# Side-chain replacements in a minibinder against a LIC12192 family protein

The target was a sporadic carbohydrate cluster protein of the LIC12192 family, from Pseudomonadota.

Target sequence: MSGFQGYVTSRPVQGFRVPQHVQNLVIRDYCQAHGMGYILSGTEYAIPGSFLMLNQMVNRLDQLDGIVLYSLFQLPEEASVRRNIYEEFLNRDKSIHFAVEALCLATRTDLQRIEDIWSVHLVMRDSPDIQDQL

Starting binder sequence: SKKRRKELAILYFKAMGLDDDEIEEVRKMLKNKDDDWNIDDPKKARLQFFKMDAKLLAKFLENLSDDDVEKAIKKLKKR

Predicted structure:
């Protein structure tokens, strides 16, 4: 069975929590709008810093067309870690999608644009008033 | 300056997939103080994310140096 598996988490994104059913509503709508088969989402563990579910889904990537995350900013904050994930998709000719942002990484050109967005995001989110460790 | 910080915010949301109509809809949603996630419409559910992000973004932008604002604008415009 081919298709795109969703990815959601209970942890805050951008400093606020989004109910998982809302995340799945947005992911399913994204898949429908793009003619993409939806596979029931994997839910990331609540423990801060865990990407165990994401890594398990990447390990099964050969059985998928790709992954649809709720948001781009649910990826790991370390750029080298994100790059390794992107390479897994690119090397296997799979795509990774971000439903809220309506962005897709399917080619190496996409990688540069997405990481420029991440760079600006990190500069804006390094404010002392809004650290995730609160 | 405040003008450049507003420009950065708009460029950032456009980079994250919003068109001008959607940015305007988020502005309208910000006037509504109801932050409830009890939303059945997927399009509105998507825009609620950006409403919440915009509320936090204003605080981030106040704390950025003018140099960092200009660097971010340059990066978003060059791509």
């Amino acid at each position: 069975m081919s298709g795109f598996q969703g990815y959601v988490t209970s942890r805050p994104v951008q400093g606020f929590r989004v109910p998982q059913h809302v995340q799945n509503l947005v992911i399913r709508d994204y898949c429908q709008a793009h003619g993409m088969g939806y596979i029931l989402s994997g839910t990331e563990y609540a423990i801060p810093g865990s990407f165990l579910m994401l890594n398990q889904m990447v390990n099964r990537l050969d059985q998928l067309d790709g992954i649809v995350l709720y948001s781009l900013f649910q990826l790991p904050e370390e750029a080298s870690v994100r790059r390794n994930i992107y390479e897994e998709f690119l090397n296997r000719d799979k795509s990774i999608h971000f439903a809220v942002e309506a962005l897709c990484l399917a080619t190496r050109t996409d990688l540069q644009r997405i990481e420029d967005i991440w760079s600006v995001h990190l500069v804006m989110r390094d404010s002392p008033d809004i650290q995730d460790q609160l | 300056s405040k003008k450049r910080r507003k420009e950065l915010a708009i460029l950032y949301f456009k980079a994250m997939g919003l068109d001008d109509d959607e940015i305007e809809e988020v502005r309208k949603m910000l006037k509504n103080k109801d932050d409830d996630w009890n939303i059945d419409d997927p399009k509105k559910a998507r825009l609620q994310f950006f409403k919440m992000d915009a509320k936090l973004l204003a605080k981030f932008l106040e704390n950025l140096s003018d140099d960092d604002v200009e660097k971010a604008i340059k990066k978003l415009k060059k791509r």

All structures and binding effects described here were computed, not measured, and may be mistaken.

## A15D + W37F + D40T + M52Q

The binder's Trp37 lay against target Phe16, Val18, Pro19 and Val22. Its Ala15 touched target Ile117, Met52 touched Phe16, and Asp40 grazed Leu25. The mutant ranked far worse than the starting design. No reliable pose emerged, though placing polar groups against nonpolar surfaces may have contributed.

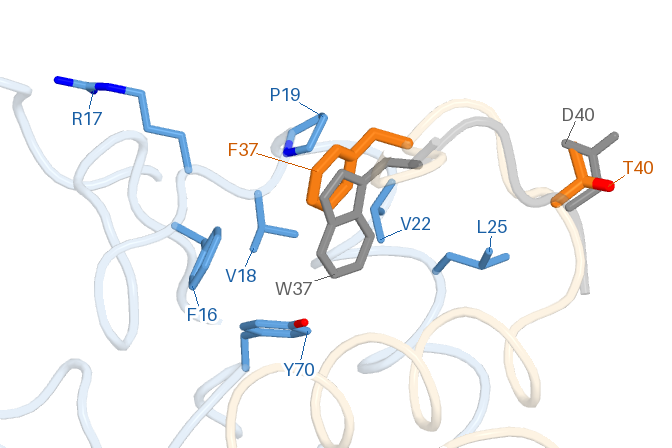
W37F and D40T near target Phe16, Pro19, Val22 and Leu25, with old side chains gray, new ones orange and target residues blue. In every panel, a dashed line is a polar contact in that particular model; only those that persist from model to model count as bonds in the text.

## D40R + F49V + N63D + A72R

Binder Phe49 sat among target Val13, Gln14, Phe16, Tyr70, Ser71 and Val100. Asn63 hydrogen-bonded to target Ser127 and Asp129, Ala72 touched Val120, and Asp40 brushed Leu25. A large loss was predicted, with no dependable pose. Valine may have underfilled the ring's site, and Asp63 may have repelled target Asp129.

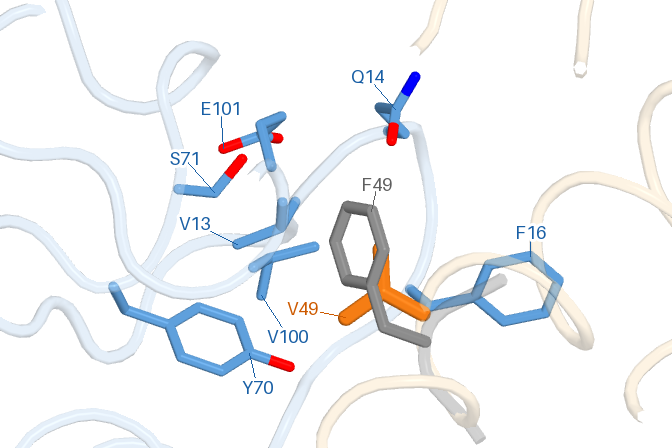
F49V among target Val13, Phe16, Tyr70 and Val100.

## F49I + F60Y

Along with Phe49, this mutant replaced binder Phe60, which contacted target Met124, Arg125, Ser127 and Ile130. It came out far behind in the prediction. Ile49 reached only target Phe16 and Val100, Tyr60 kept only Met124 and Arg125, and the binder's hydrogen bonds to Gln14 and Ser127 disappeared. A short, branched side chain probably could not span the ring's site.

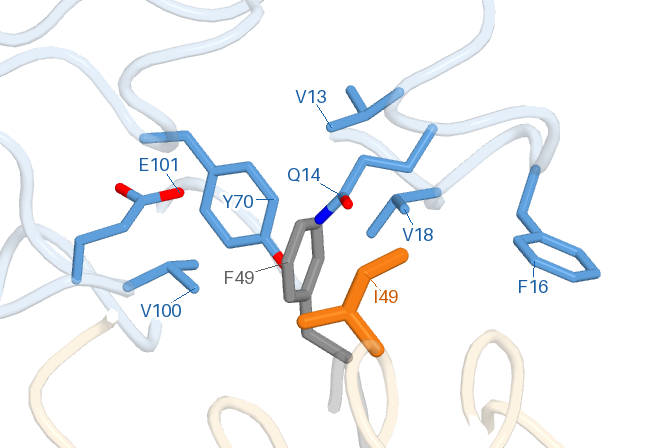
F49I beside target Phe16, Tyr70 and Val100.

## A15L + I39T + F49W + L56K

Binder Ala15 and Phe49 held the contacts already described, while Ile39 and Leu56 grazed target Leu25 and Gln14, respectively. The replacements were expected to reduce affinity sharply. Trp49 gained target Val18 but lost Phe16 and Ser71, and binder Trp37 also left Phe16. New hydrogen bonds involving Leu15 and Lys56 did not compensate, so the larger ring may have disturbed neighboring packing.

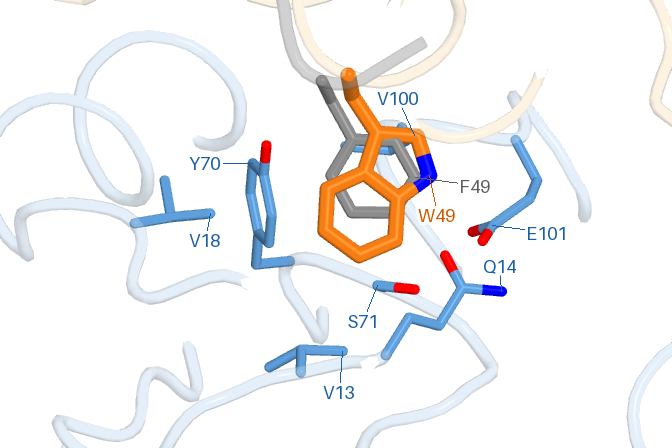
F49W among target Val13, Val18, Tyr70 and Val100.

## N63Y + R79L

Binder Asn63 hydrogen-bonded to target Ser127 and Asp129, and the terminal Arg79 just reached target Arg113. The mutant ranked better and became the current lead. Tyr63 traded the hydrogen bonds for packing on target Ile130, while Leu79 settled against Arg113 and Asp116. Added packing or relief of repulsion between the arginines could explain the predicted gain.

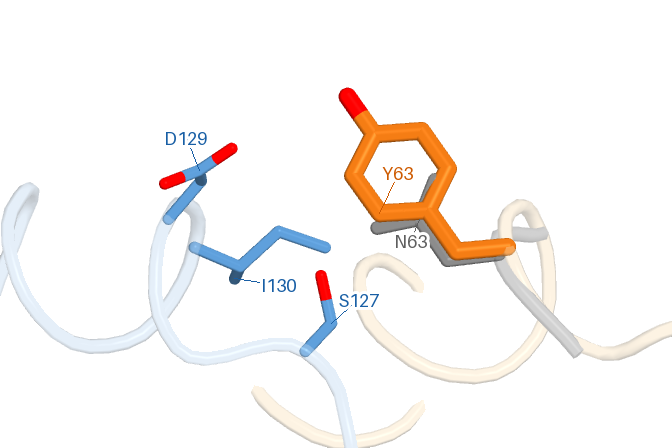
N63Y near target Ser127, Asp129 and Ile130.

## Y12I + W37L + L56Y + A72I

In the current lead, Tyr12 hydrogen-bonded to target His121 and packed against it and Met124. Trp37 covered the target's Phe16 to Val22 patch, Leu56 touched Gly15 and Phe16, and Ala72 skimmed Val120. The prediction was a large loss. Ile12 made no lasting contact and Leu37 only brushed its patch, while Tyr56 reached target Ile130. Both lost rings had probably supplied necessary reach.

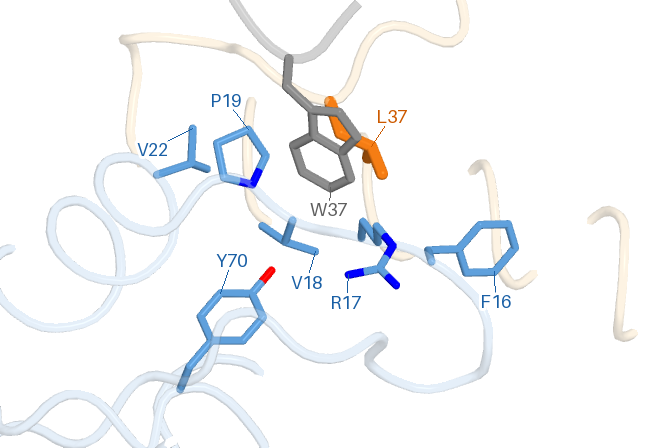
W37L near target Phe16, Val18, Pro19 and Val22.

## L56F + L57F + K59L + L64Y

The binder's Leu56 touched target Gly15 and Phe16, Leu57 touched Met124, Leu64 touched Val123 and Met124, and Lys59 grazed Ile130. The mutant ranked far worse. Phe56 and Phe57 still met the target, but Leu59 did not, and Tyr64 only skimmed Val123. The rings may have fitted poorly, although the contacts left the size of the loss unexplained.

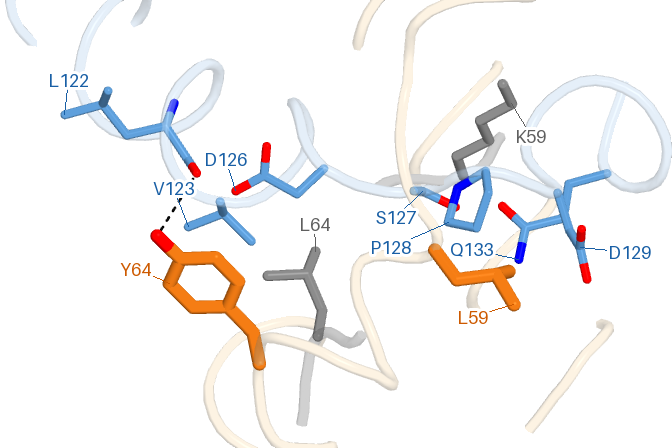
L64Y and K59L near target Val123, Ser127 and Asp129, with the old binder laid onto the new pose.

## A15F + R46E + L61R + L79F

Binder Arg46 packed against target Val26 and Val100 and hydrogen-bonded to the Val100 backbone. Ala15 touched target Ile117, Leu61 touched Met124, and Leu79 touched Arg113 and Asp116. These replacements were predicted to destabilize the complex greatly, and the pose was uncertain. One possible cause was that glutamate cannot donate arginine's hydrogen bond.

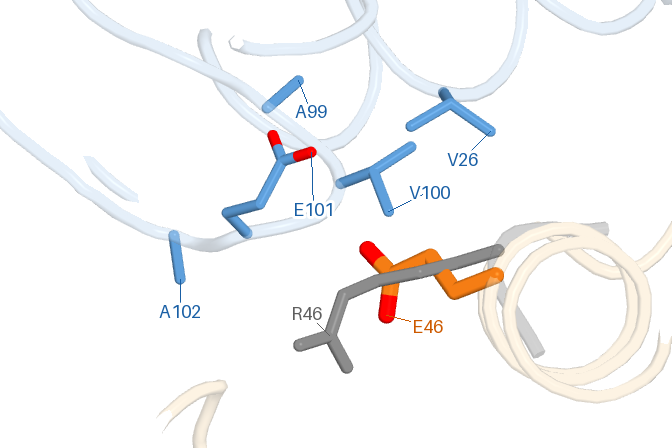
R46E near target Val26, Val100 and Glu101.

## D19T + K75T

Binder Asp19 had no stable target contact, whereas Lys75 lay against target Asp116 and Val120 and hydrogen-bonded to Ser119. The mutant ranked about level with the current lead and was not kept. Thr19 stayed clear of the target, and Thr75 preserved the packing without the hydrogen bond, which therefore seemed dispensable.

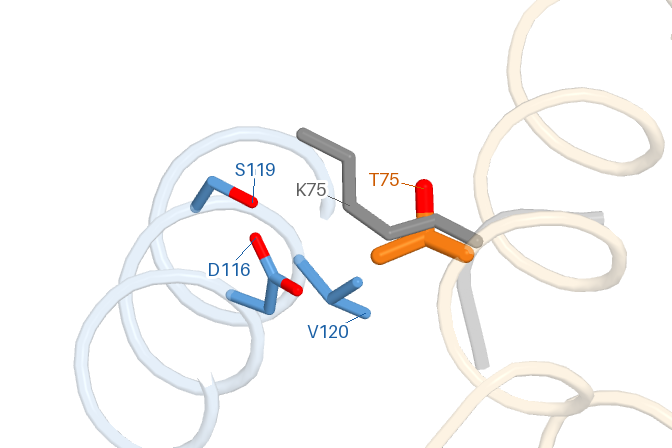
K75T beside target Asp116, Ser119 and Val120.

## F49D + L61R

Binder Phe49 occupied its site between target Val13, Tyr70 and Val100, and Leu61 touched Met124. The pair was expected to reduce affinity. Asp49 kept contact with target Phe16, Tyr70 and Val100, while Arg61 left the interface. A new hydrogen bond from Asp49 to target Tyr70 may explain why this loss was milder than in earlier Phe49 mutants, though their accompanying replacements differed.

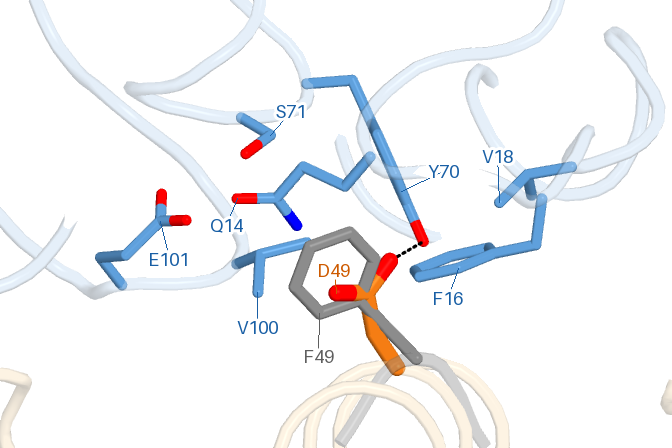
F49D among target Phe16, Tyr70, Ser71 and Val100.

## R46L + F60W + A72L + L76W

Binder Arg46 bonded to the target's Val100 backbone, and Phe60 lay against Met124, Arg125 and Ile130. Leu76 packed on target Val120, which Ala72 grazed. The mutant fell far behind in the prediction and gave no trustworthy pose. Leucine could not supply the arginine's hydrogen bond, and the larger side chains may have crowded the interface.

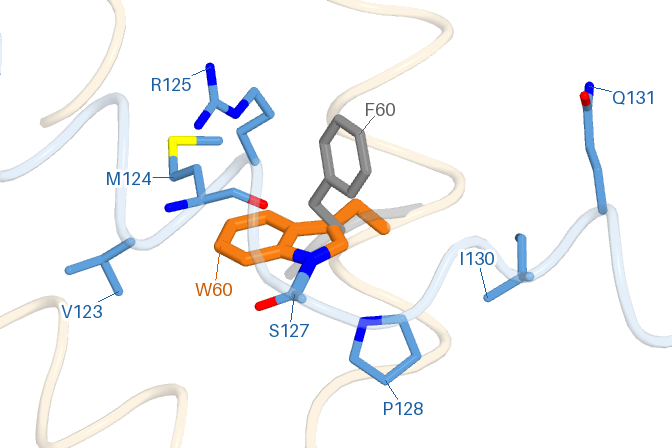
F60W near target Met124, Arg125 and Ile130.

## L56F + L57V + L61D + A72T

Binder Leu57 and Leu61 both touched target Met124, Leu56 met Gly15 and Phe16, and Ala72 brushed Val120. A loss was predicted. Phe56 shifted to target Gln14 and Arg125, Val57 kept Met124, and Thr72 packed on Val120. However, Asp61 made no steady contact, and binder Tyr12 lost target His121 and Met124, suggesting that the nonpolar cluster around Met124 had loosened.

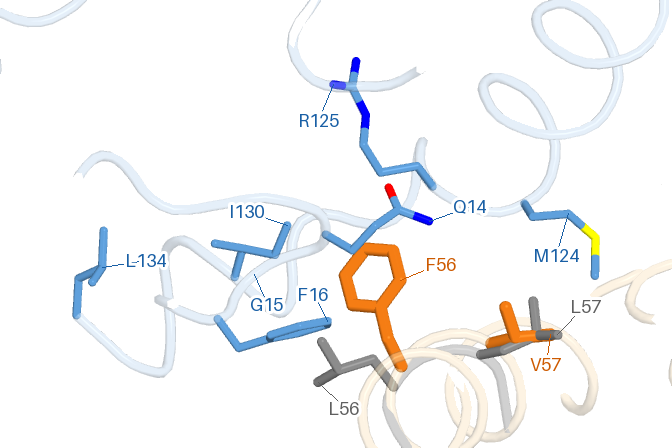
L56F and L57V near target Gln14, Met124 and Arg125.

## I39R + P42K

Binder Pro42 rested on target Leu25 and Asp29, and Ile39 grazed Leu25. The mutant ranked far worse, with no credible pose. Long, charged side chains may have suited the leucine poorly, and removing proline may have altered the start of the binder's third helix.

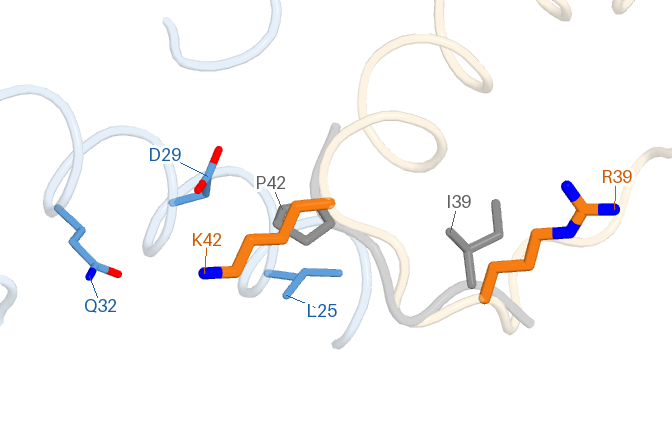
P42K and I39R near target Leu25, Asp29 and Gln32.

## F49L + L57M + L76H + L79I

Besides Phe49, this mutant replaced binder leucines touching target Met124 (Leu57), Val120 (Leu76), and Arg113 and Asp116 (Leu79). It was expected to reduce affinity greatly. The pose was unresolved, so no single cause could be identified, but the result again fitted a preference for phenylalanine at position 49.

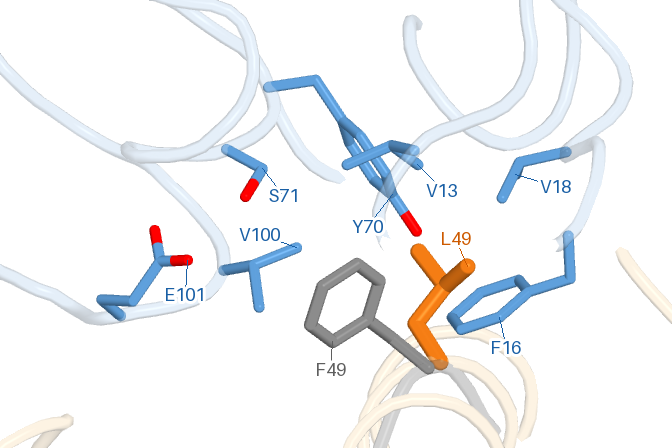
F49L near target Phe16, Tyr70 and Val100, with the mutant laid onto the earlier design's pose.

## L8Y + L57R + Y63Q + L76Q

The binder's Leu8 and Leu57 packed against target Met124, Tyr63 against Ile130, and Leu76 against Val120. A large predicted loss followed. Tyr8 kept target Met124, but Gln63 lost contact and Gln76 only skimmed Val120. Arg57 hydrogen-bonded to target His121, while binder Tyr12 lost both His121 and Met124. The new polar bond apparently could not repay the lost packing.

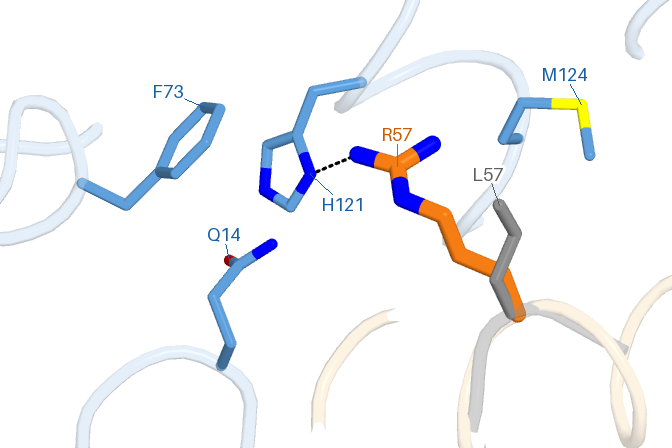
L57R near target His121 and Met124.

## W37A + D40E + R46K + L64E

Binder Trp37 covered the target patch around Pro19, Arg46 bonded to the Val100 backbone, Leu64 touched Val123 and Met124, and Asp40 brushed Leu25. The replacements were predicted to destabilize the complex severely, and no convincing pose was found. Alanine probably left the patch bare, and Glu64 brought charge to a nonpolar surface. Retaining a positive charge at position 46 did not rescue the mutant.

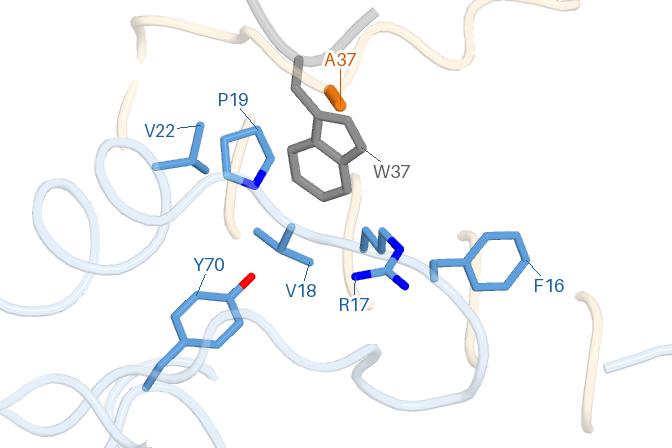
W37A near target Phe16, Val18, Pro19 and Val22.

## Y12F + F60Q + Y63N + K75T

Binder Tyr12 contacted target His121 and Met124, and Phe60 lay on Met124, Arg125 and Ile130. Tyr63 touched target Ile130, and Lys75 met Asp116, Ser119 and Val120. The mutant came out ahead in the prediction and became the current lead.

Phe12 gave up the hydrogen bond to target His121 but extended its packing to Phe73 and Val120. Gln60 kept target Met124 and Arg125, the restored Asn63 touched Pro128, and Thr75 kept Asp116 and Val120. Since K75T had earlier appeared neutral, the gain probably arose among the other replacements, perhaps from better burial of the ring at position 12.

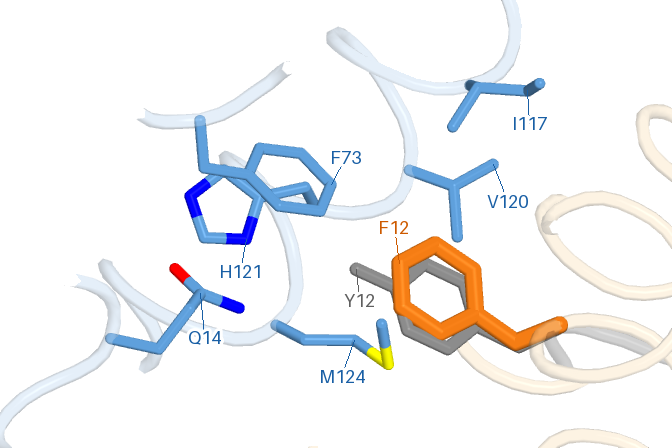
Y12F among target Phe73, Val120, His121 and Met124.

## A15S + W37F

Binder Ala15 touched target Ile117, and Trp37 spanned Phe16, Val18, Pro19 and Val22. The mutant ranked worse than the current lead. Ser15 kept its contact, but Phe37 fell short of target Val22, and the binder also lost contacts with Val26 and Ser71. The smaller ring probably covered the patch less completely.

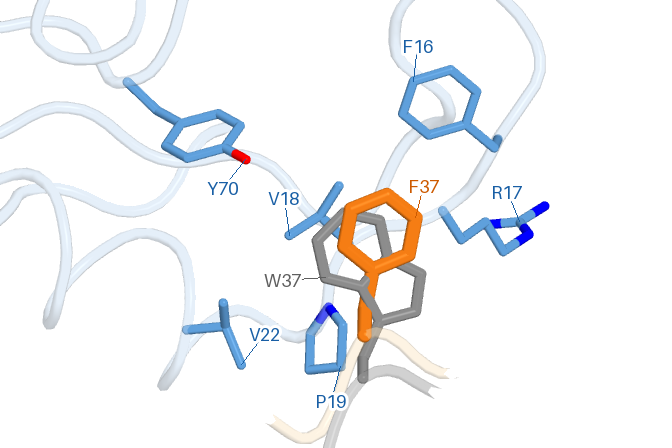
W37F near target Phe16, Val18, Pro19 and Val22.

## The final design and the target's preferences

The best design carried Y12F + F60Q + K75T + R79L, with position 63 back to asparagine. It ranked far better than the starting design, and its interface was predicted with confidence.

Final binder sequence: SKKRRKELAILFFKAMGLDDDEIEEVRKMLKNKDDDWNIDDPKKARLQFFKMDAKLLAKQLENLSDDDVEKAIKTLKKL

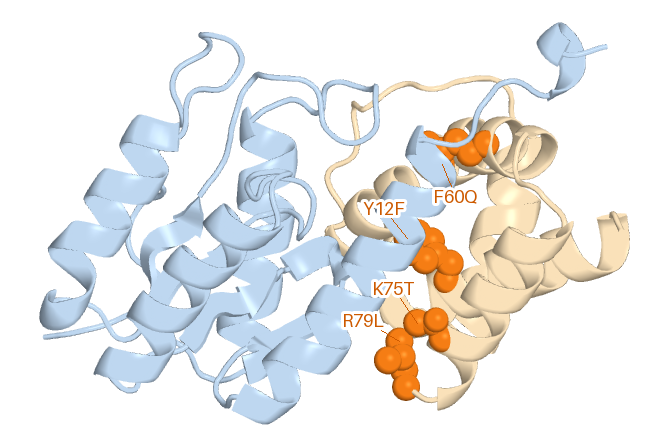
The final complex, with the target pale blue, the binder pale orange and side chains that differ from the start as orange spheres.

The predictions favored Trp37 across the target's Phe16 to Val22 patch, Phe49 against Tyr70 and Val100, and Arg46 bonded to the Val100 backbone. Every mutant that altered one of these binder residues ranked lower, although none was replaced alone. Pro42 and the untested Lys43 salt bridge remained beside target Asp29.

Along the target helix bearing Val120 and Met124, the predictions favored nonpolar packing from binder Phe12, a small Ala15, and leucines at 8, 57, 64, 76 and 79. Polar side chains were accommodated at binder positions 60, 63 and 75. The predictions argued against shrinking the rings at 12, 37 or 49, enlarging those at 49 or 60, and introducing charge at 57, 61 or 64 near target Met124.